The target is ACR (COG1399) from Prevotellaceae.

Target sequence: MRDLKPFKIDLKALTDQVATYEFKLDDAYFEAIEAPDIQKGNLSVALSIRRIAGSFELSFHIQGFVIVTCDLCLDEMQQPIDTENKLMAKFGEEYSDDDDLIVVPEREGVLDISWFIYEFIDLSVPIKHVHAPGKCNAEMTKKLQELSATRSSLEDGEEAVNPRWAGLEKLKTIIKD

Starting binder: SLINFYKMLWYIVNKSIKILQAMIEEIGGRDKERVKRLKEIIEELKRVARKLRLEVFKLEKAQ

In silico complex, binder last:
Amino acid sequence: MRDLKPFKIDLKALTDQVATYEFKLDDAYFEAIEAPDIQKGNLSVALSIRRIAGSFELSFHIQGFVIVTCDLCLDEMQQPIDTENKLMAKFGEEYSDDDDLIVVPEREGVLDISWFIYEFIDLSVPIKHVHAPGKCNAEMTKKLQELSATRSSLEDGEEAVNPRWAGLEKLKTIIKD
Amino acid sequence: SLINFYKMLWYIVNKSIKILQAMIEEIGGRDKERVKRLKEIIEELKRVARKLRLEVFKLEKAQ
Repeated sequence: MRDLKPFKIDLKALTDQVATYEFKLDDAYFEAIEAPDIQKGNLSVALSIRRIAGSFELSFHIQGFVIVTCDLCLDEMQQPIDTENKLMAKFGEEYSDDDDLIVVPEREGVLDISWFIYEFIDLSVPIKHVHAPGKCNAEMTKKLQELSATRSSLEDGEEAVNPRWAGLEKLKTIIKD
Repeated sequence: SLINFYKMLWYIVNKSIKILQAMIEEIGGRDKERVKRLKEIIEELKRVARKLRLEVFKLEKAQ
């Protein structure tokens, strides 16, 4: 499970004009790559590698979901993923990765795609993510409202149209609870 | 470790890309020149991310 060997593609061993692969990603995948952000998910990866004029075109289709934190209620939520990405690879003398063209030493002929997949997934997650309307955790929402109300108990009784800004202003005038 | 340092930099670069993508979405067609500049910056950040990924790969192979 901690072994990422299935994601190490031997390009020298490809004999067909098109080769296809399928991978299933779960929490163990994210643990194995020591992912810096996304830690949980369940996804399928469809990879097609096509030989083109001495190069390889890798086409990825990644579908499923990852687990992220809802920005409103702070509880976990499923973030749907459906993304398509392409890479070009060719053989050469030294590893390089420039403008989506990966050079793999022909002596080794192996391309590790595990981090490319993580990057594609991470970039498809919006910077702001929230539950669908009405799907936030009611208990978490209640706790957040109680915390906001506790802070508001120190205010002058007037409330602005935007309570978040009003709360910040009143905190500047509060010395101690 | 050096490997973890590059992974963290990669993470920061990817977050920056997401922020710029969100800015482009908000601007839309109202300022095509700014959108073009933001897209150019995103492409440069993608290039940096690829270099960071390559450095991690090289360090892992050297083990």

All structures and outcomes here are computed predictions about the binding interface, not measurements.

What happens with L to Q at position 54, in the binder's second helix?

Result: By the model, this design is about as likely to bind as its parent, the starting binder. L54 rests against the target's Y95, whereas glutamine lies against S96 and D97 and hydrogen bonds to the D97 backbone. A polar contact seems to make up for a hydrophobic one, and the parent keeps its leucine.

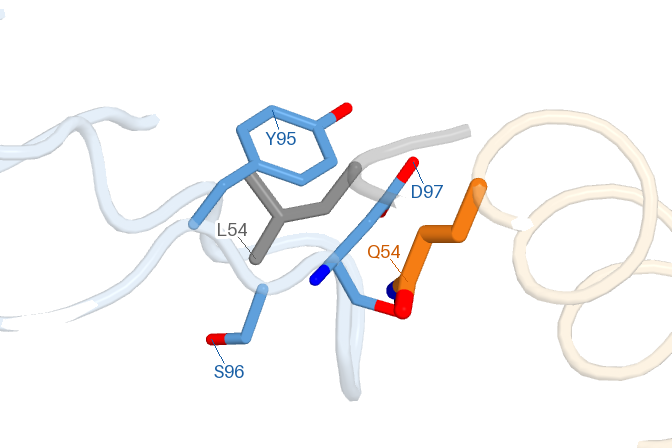
L to Q at position 54, with the old side chain in gray, the new one in orange and target residues Y95, S96 and D97 in blue. Dashes in these pictures mark polar contacts in a single prediction; a bond that most other predictions lack is treated as absent in the text.

How does the binder fare with Y to F at position 11, in its first helix?

Result: The predicted chance of binding is essentially unchanged. Both rings sit against the target's P36 and D37, which suggests that the tyrosine hydroxyl adds little there. The parent stays as it is.

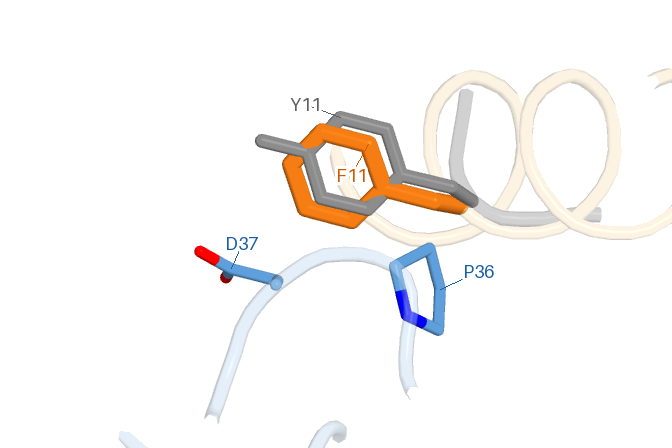
Y to F at position 11, beside target residues P36 and D37.

What about V to I at position 56, in the second helix?

Result: The model finds binding about as likely as before. V56 has no consistent partner on the target, and the larger isoleucine reaches W115. Elsewhere, the salt bridge between binder K15 and target D37 disappears, so gain and loss may cancel. The change is not kept.

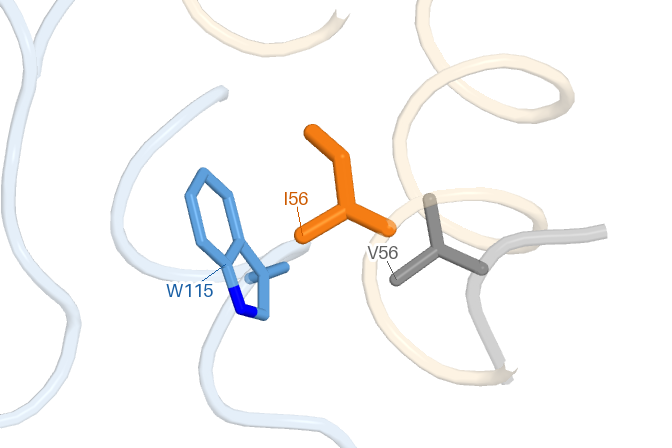
V to I at position 56, with target residue W115.

Does N to Y at position 4, early in the first helix, make a difference?

Result: This design is neither more nor less likely to bind, by the model. Asparagine only grazes the target's E34, and tyrosine only grazes P36. The position is probably too peripheral for the ring to bury much surface, and N4 stays.

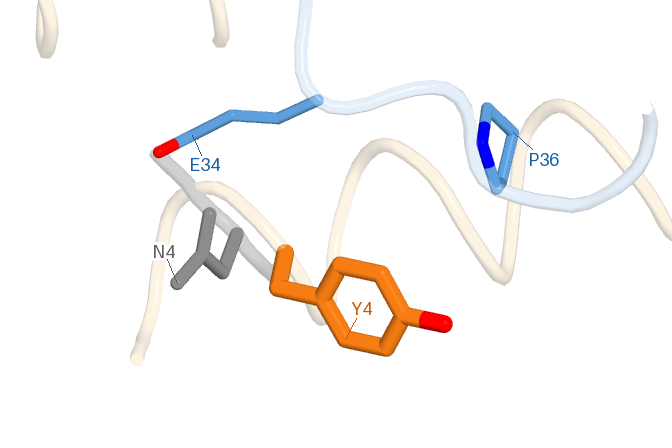
N to Y at position 4, with target residues E34 and P36.

What comes of pairing W to Y at position 10 with N to E at position 14, both in the first helix?

Result: The design is far less likely to bind, by the model, which cannot place it reliably on the target. In the parent, W10 nestles among target residues P36, W115, Y118 and E119, while N14 touches L123. Tyrosine may fill the tryptophan's space poorly, and glutamate may be repelled by the target's nearby acids. Neither change can be blamed alone, and both are dropped.

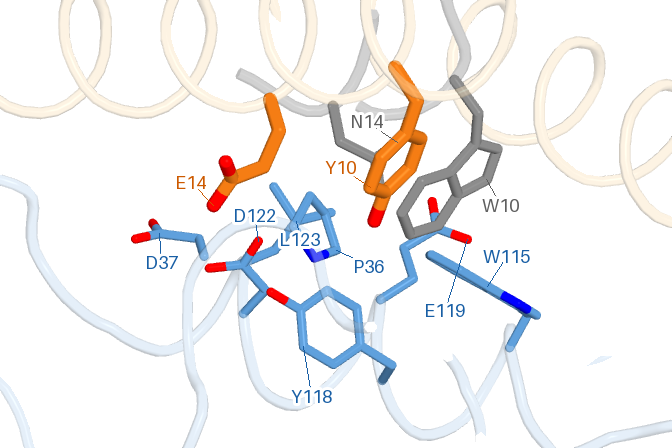
W to Y at position 10 and N to E at position 14, with target residues including P36, W115, Y118, E119 and L123.

And W to K at position 10 together with L to P at position 54, one change in each helix?

Result: Binding is predicted to be less likely than for the parent. No trustworthy bound arrangement emerges, so there are no new contacts to read. Lysine replaces the broad ring that lay against the target's W115 and Y118 with a flexible, charged chain. Proline removes the leucine next to target Y95 and tends to disrupt helices. Either could be responsible, and neither is kept.

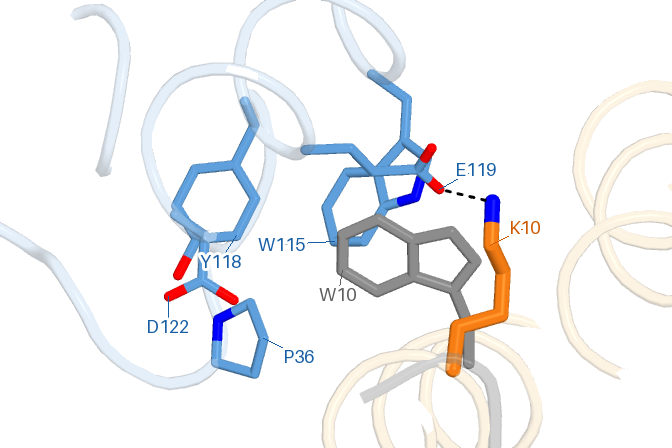
W to K at position 10, with target residues P36, W115, Y118, E119 and D122.

What does F to M at position 57, late in the second helix, do?

Result: By the model, the design is more likely to bind, and it becomes the parent. Phenylalanine touches the target's Y95 and D112, while methionine lies against Y95 and F116. Its flexible, nonpolar chain may fit these aromatic residues better than a rigid ring does. Nearby, binder V56 now meets target W115, and binder K61 settles against E108, although binder E60 comes close to the similarly charged D112.

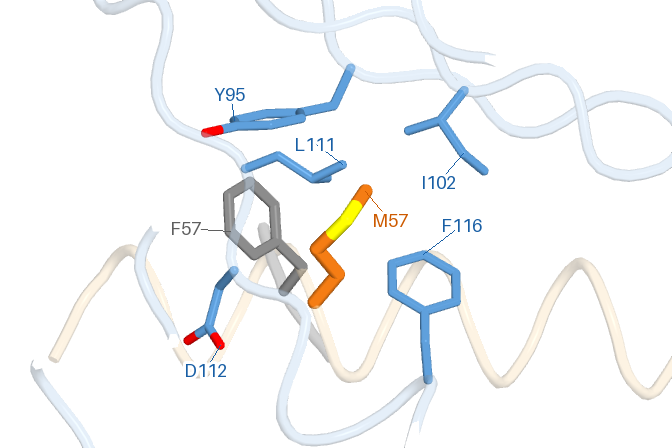
F to M at position 57, among target residues Y95, I102, L111, D112 and F116.

How about K to V at position 18, in the first helix?

Result: The model rates this design less likely to bind. K18 forms a salt bridge with the target's D122, hydrogen bonds to the backbone of D122 and V125, and lies along L123 and I127. Valine retains only the contact with I127. Binder K15 picks up a bridge to D122, but that apparently cannot replace the reach and charged tip of K18, which stays.

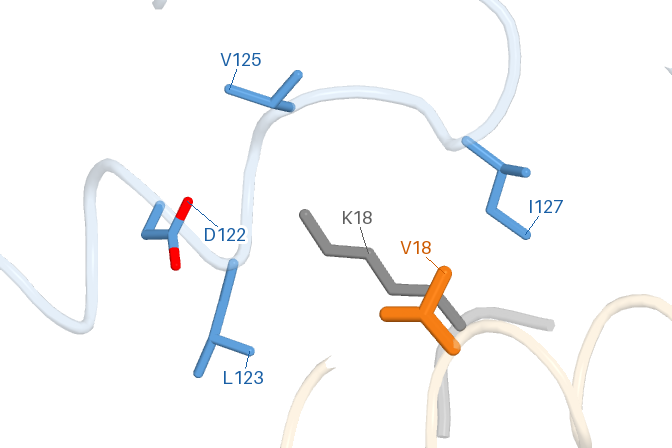
K to V at position 18, with target residues D122, L123, V125 and I127.

What follows from R to Y at position 50, in the second helix?

Result: Binding becomes far less likely in the prediction. The parent's R50 rests against D99, in an acidic stretch of the target, but the tyrosine design has no dependable placement. Losing a positive charge beside those aspartates is a plausible cause, though no new contacts are available to confirm it. R50 is retained.

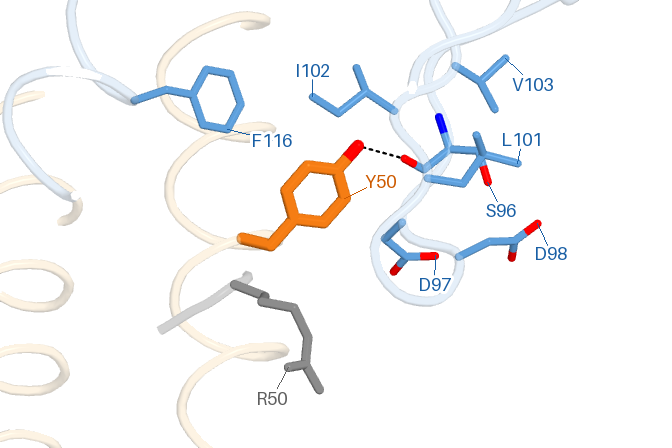
R to Y at position 50, with target residues including S96, D97, D98, I102 and F116.

Where does N to L at position 14, in the first helix, lead?

Result: This design is far more likely to bind, by the model, and takes over as the parent. Asparagine touches only the target's L123, whereas leucine also lies against E119 and D122. It probably offers a better hydrophobic match to L123 and the carbon portions of those acidic side chains.

The binder also shifts on the target. Its W10 gains contact with P36, and its I17 and K46 reach L123. Meanwhile, binder K18 leaves L123, and binder K7 loses both its contact with W115 and its hydrogen bond to the I33 backbone. Some of the benefit may come from this resettling.

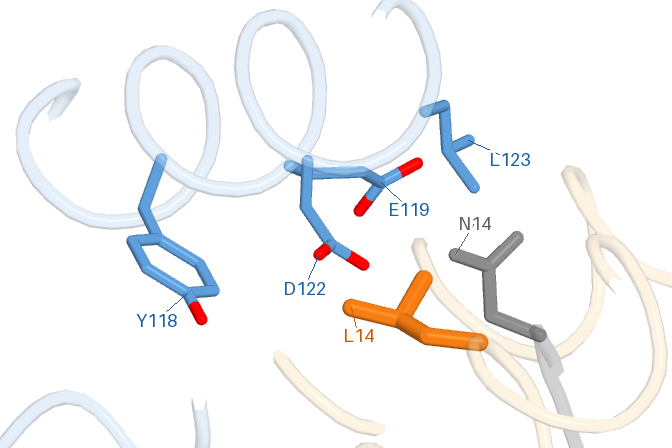
N to L at position 14, with target residues Y118, E119, D122 and L123.

What is the effect of R to E at position 47, in the second helix?

Result: The design comes out less likely to bind in the model. R47 lies against the target's D100 and forms a salt bridge with it. Glutamate puts a negative charge beside that same aspartate, presumably turning attraction into repulsion. Binder K46 also loses touch with target L123, and the change is dropped.

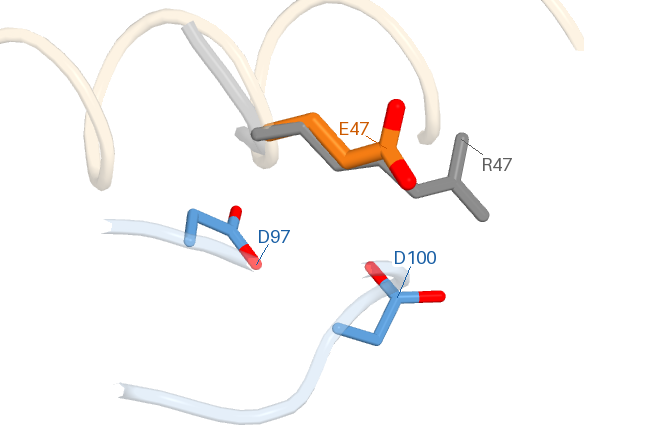
R to E at position 47, with target residues D97 and D100.

What about K to E at position 61, near the end of the second helix?

Result: The modelled likelihood of binding stays about level. Lysine's salt bridge with the target's E108 gives way to a meeting of like charges, but glutamate bridges to target R107 and touches Y95. Binder K18 also regains contact with L123. With target partners of both signs nearby, this position seems to accept either charge. The parent keeps K61.

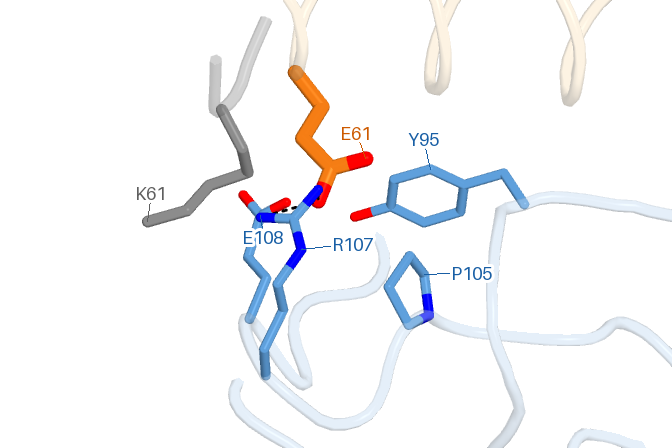
K to E at position 61, with target residues Y95, P105, R107 and E108.

How does the second helix take R to E at position 47 combined with L to H at position 54?

Result: By the model, this design is far less likely to bind. E47 loses the bridge to target D100 and sits near the acidic D98 and D99. Histidine touches only target Y95, where leucine also reached S96, D97 and I102. Target E119 loses its hydrogen bond with W10 and its contact with L14, and binder R50 swaps a bridge to D97 for one to E119.

The change at 47 alone costs less on this parent, so histidine probably adds to the damage, at least in this pairing. Neither is kept.

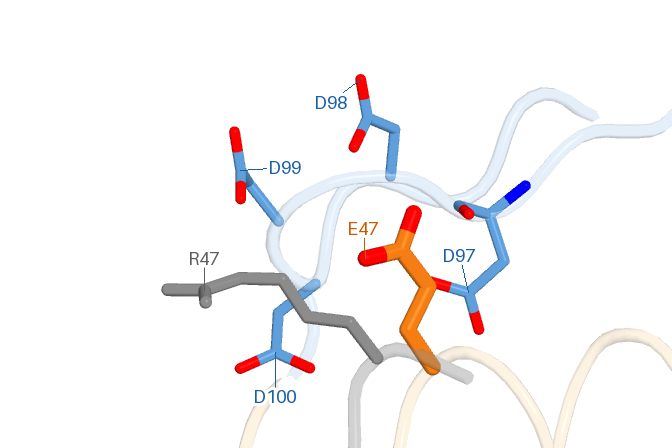
R to E at position 47, with target residues D97, D98, D99 and D100.

What happens with Y to F at position 11 plus K to R at position 15, both in the first helix?

Result: The pair makes binding more likely, by the model, and both changes pass into the parent. F11 keeps the tyrosine's contacts with target P36 and D37. R15 preserves the lysine's salt bridge to D37 and adds one to D122, perhaps because arginine's broad charged group can span them. Binder K61 also gains a bridge to target E94. Arginine is a tempting explanation, since the change at 11 was neutral in an earlier parent, but R15 is not tested alone.

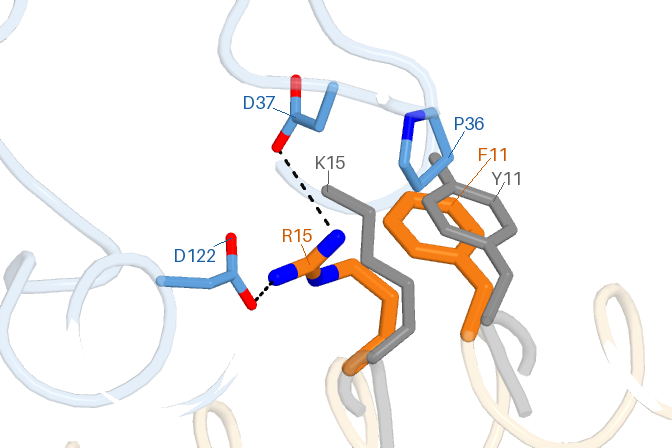
Y to F at position 11 and K to R at position 15, with target residues P36, D37 and D122.

How does W to F at position 10, in the first helix, turn out?

Result: The model makes this design far less likely to bind. Phenylalanine still touches the target's P36 and W115 but loses Y118 and E119, and it has no ring NH to hydrogen bond with E119. The binder shifts, and its R47 parts from target D100. Tryptophan's size and hydrogen bond both appear to matter, so W10 stays.

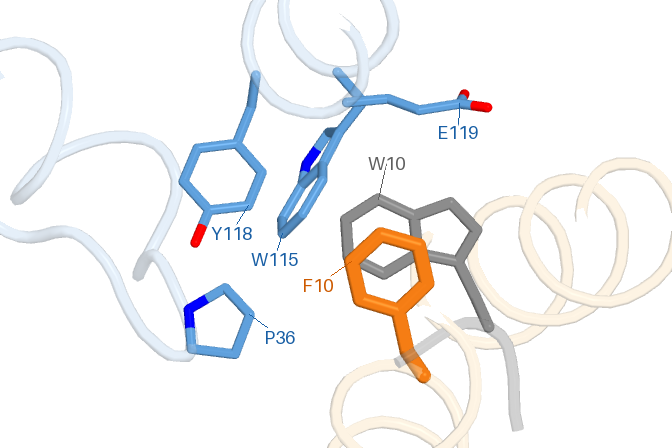
W to F at position 10, with target residues P36, W115, Y118 and E119.

What does R to K at position 47, in the second helix, do?

Result: Binding is about equally likely, by the model. Lysine rests less closely against the target's D100 but keeps the salt bridge, suggesting that positive charge matters more here than exact shape. The parent retains R47.

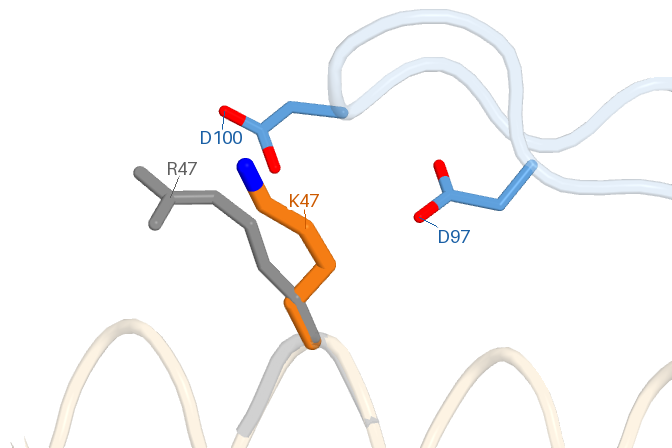
R to K at position 47, with the old binder overlaid on the new pose and target residues D97 and D100.

The best design overall carries Y to F at position 11, N to L at position 14, K to R at position 15 and F to M at position 57. By the model, it is far more likely to bind than the starting binder, and its interface is predicted with confidence.

Final binder: SLINFYKMLWFIVLRSIKILQAMIEEIGGRDKERVKRLKEIIEELKRVARKLRLEVMKLEKAQ

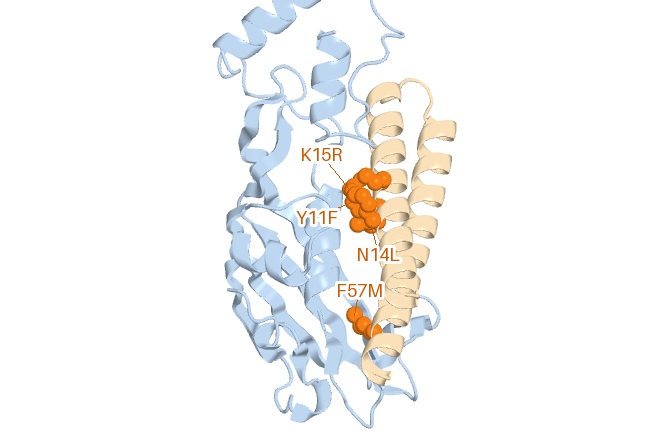
The whole final complex, with the target in pale blue, the binder in pale orange and the side chains that differ from the start as orange spheres.

So what does this target want from a binder? On the first helix, the predictions favor tryptophan at position 10, set against target P36, W115 and Y118 and hydrogen bonded to E119. They favor leucine at 14, which joins I17 against target L123, and accept either tyrosine or phenylalanine at 11. Long, positive side chains border this patch: arginine at 15 links target D37 and D122, and lysine at 18 engages D122 and the nearby backbone.

On the second helix, the predictions favor methionine at 57, against target Y95, L111 and F116, and positive charges facing the acidic stretch from D97 to D100: arginine or lysine at 47, and arginine at 50. Leucine suits 54, although glutamine does about as well in the starting binder. Positions 4, 56 and 61 tolerate the changes tried.

The predictions argue against a smaller residue at 10, a short nonpolar one at 18, an acid at 47 and tyrosine at 50. Glutamate at 14 and proline or histidine at 54 also deserve caution, though each appears only alongside another change.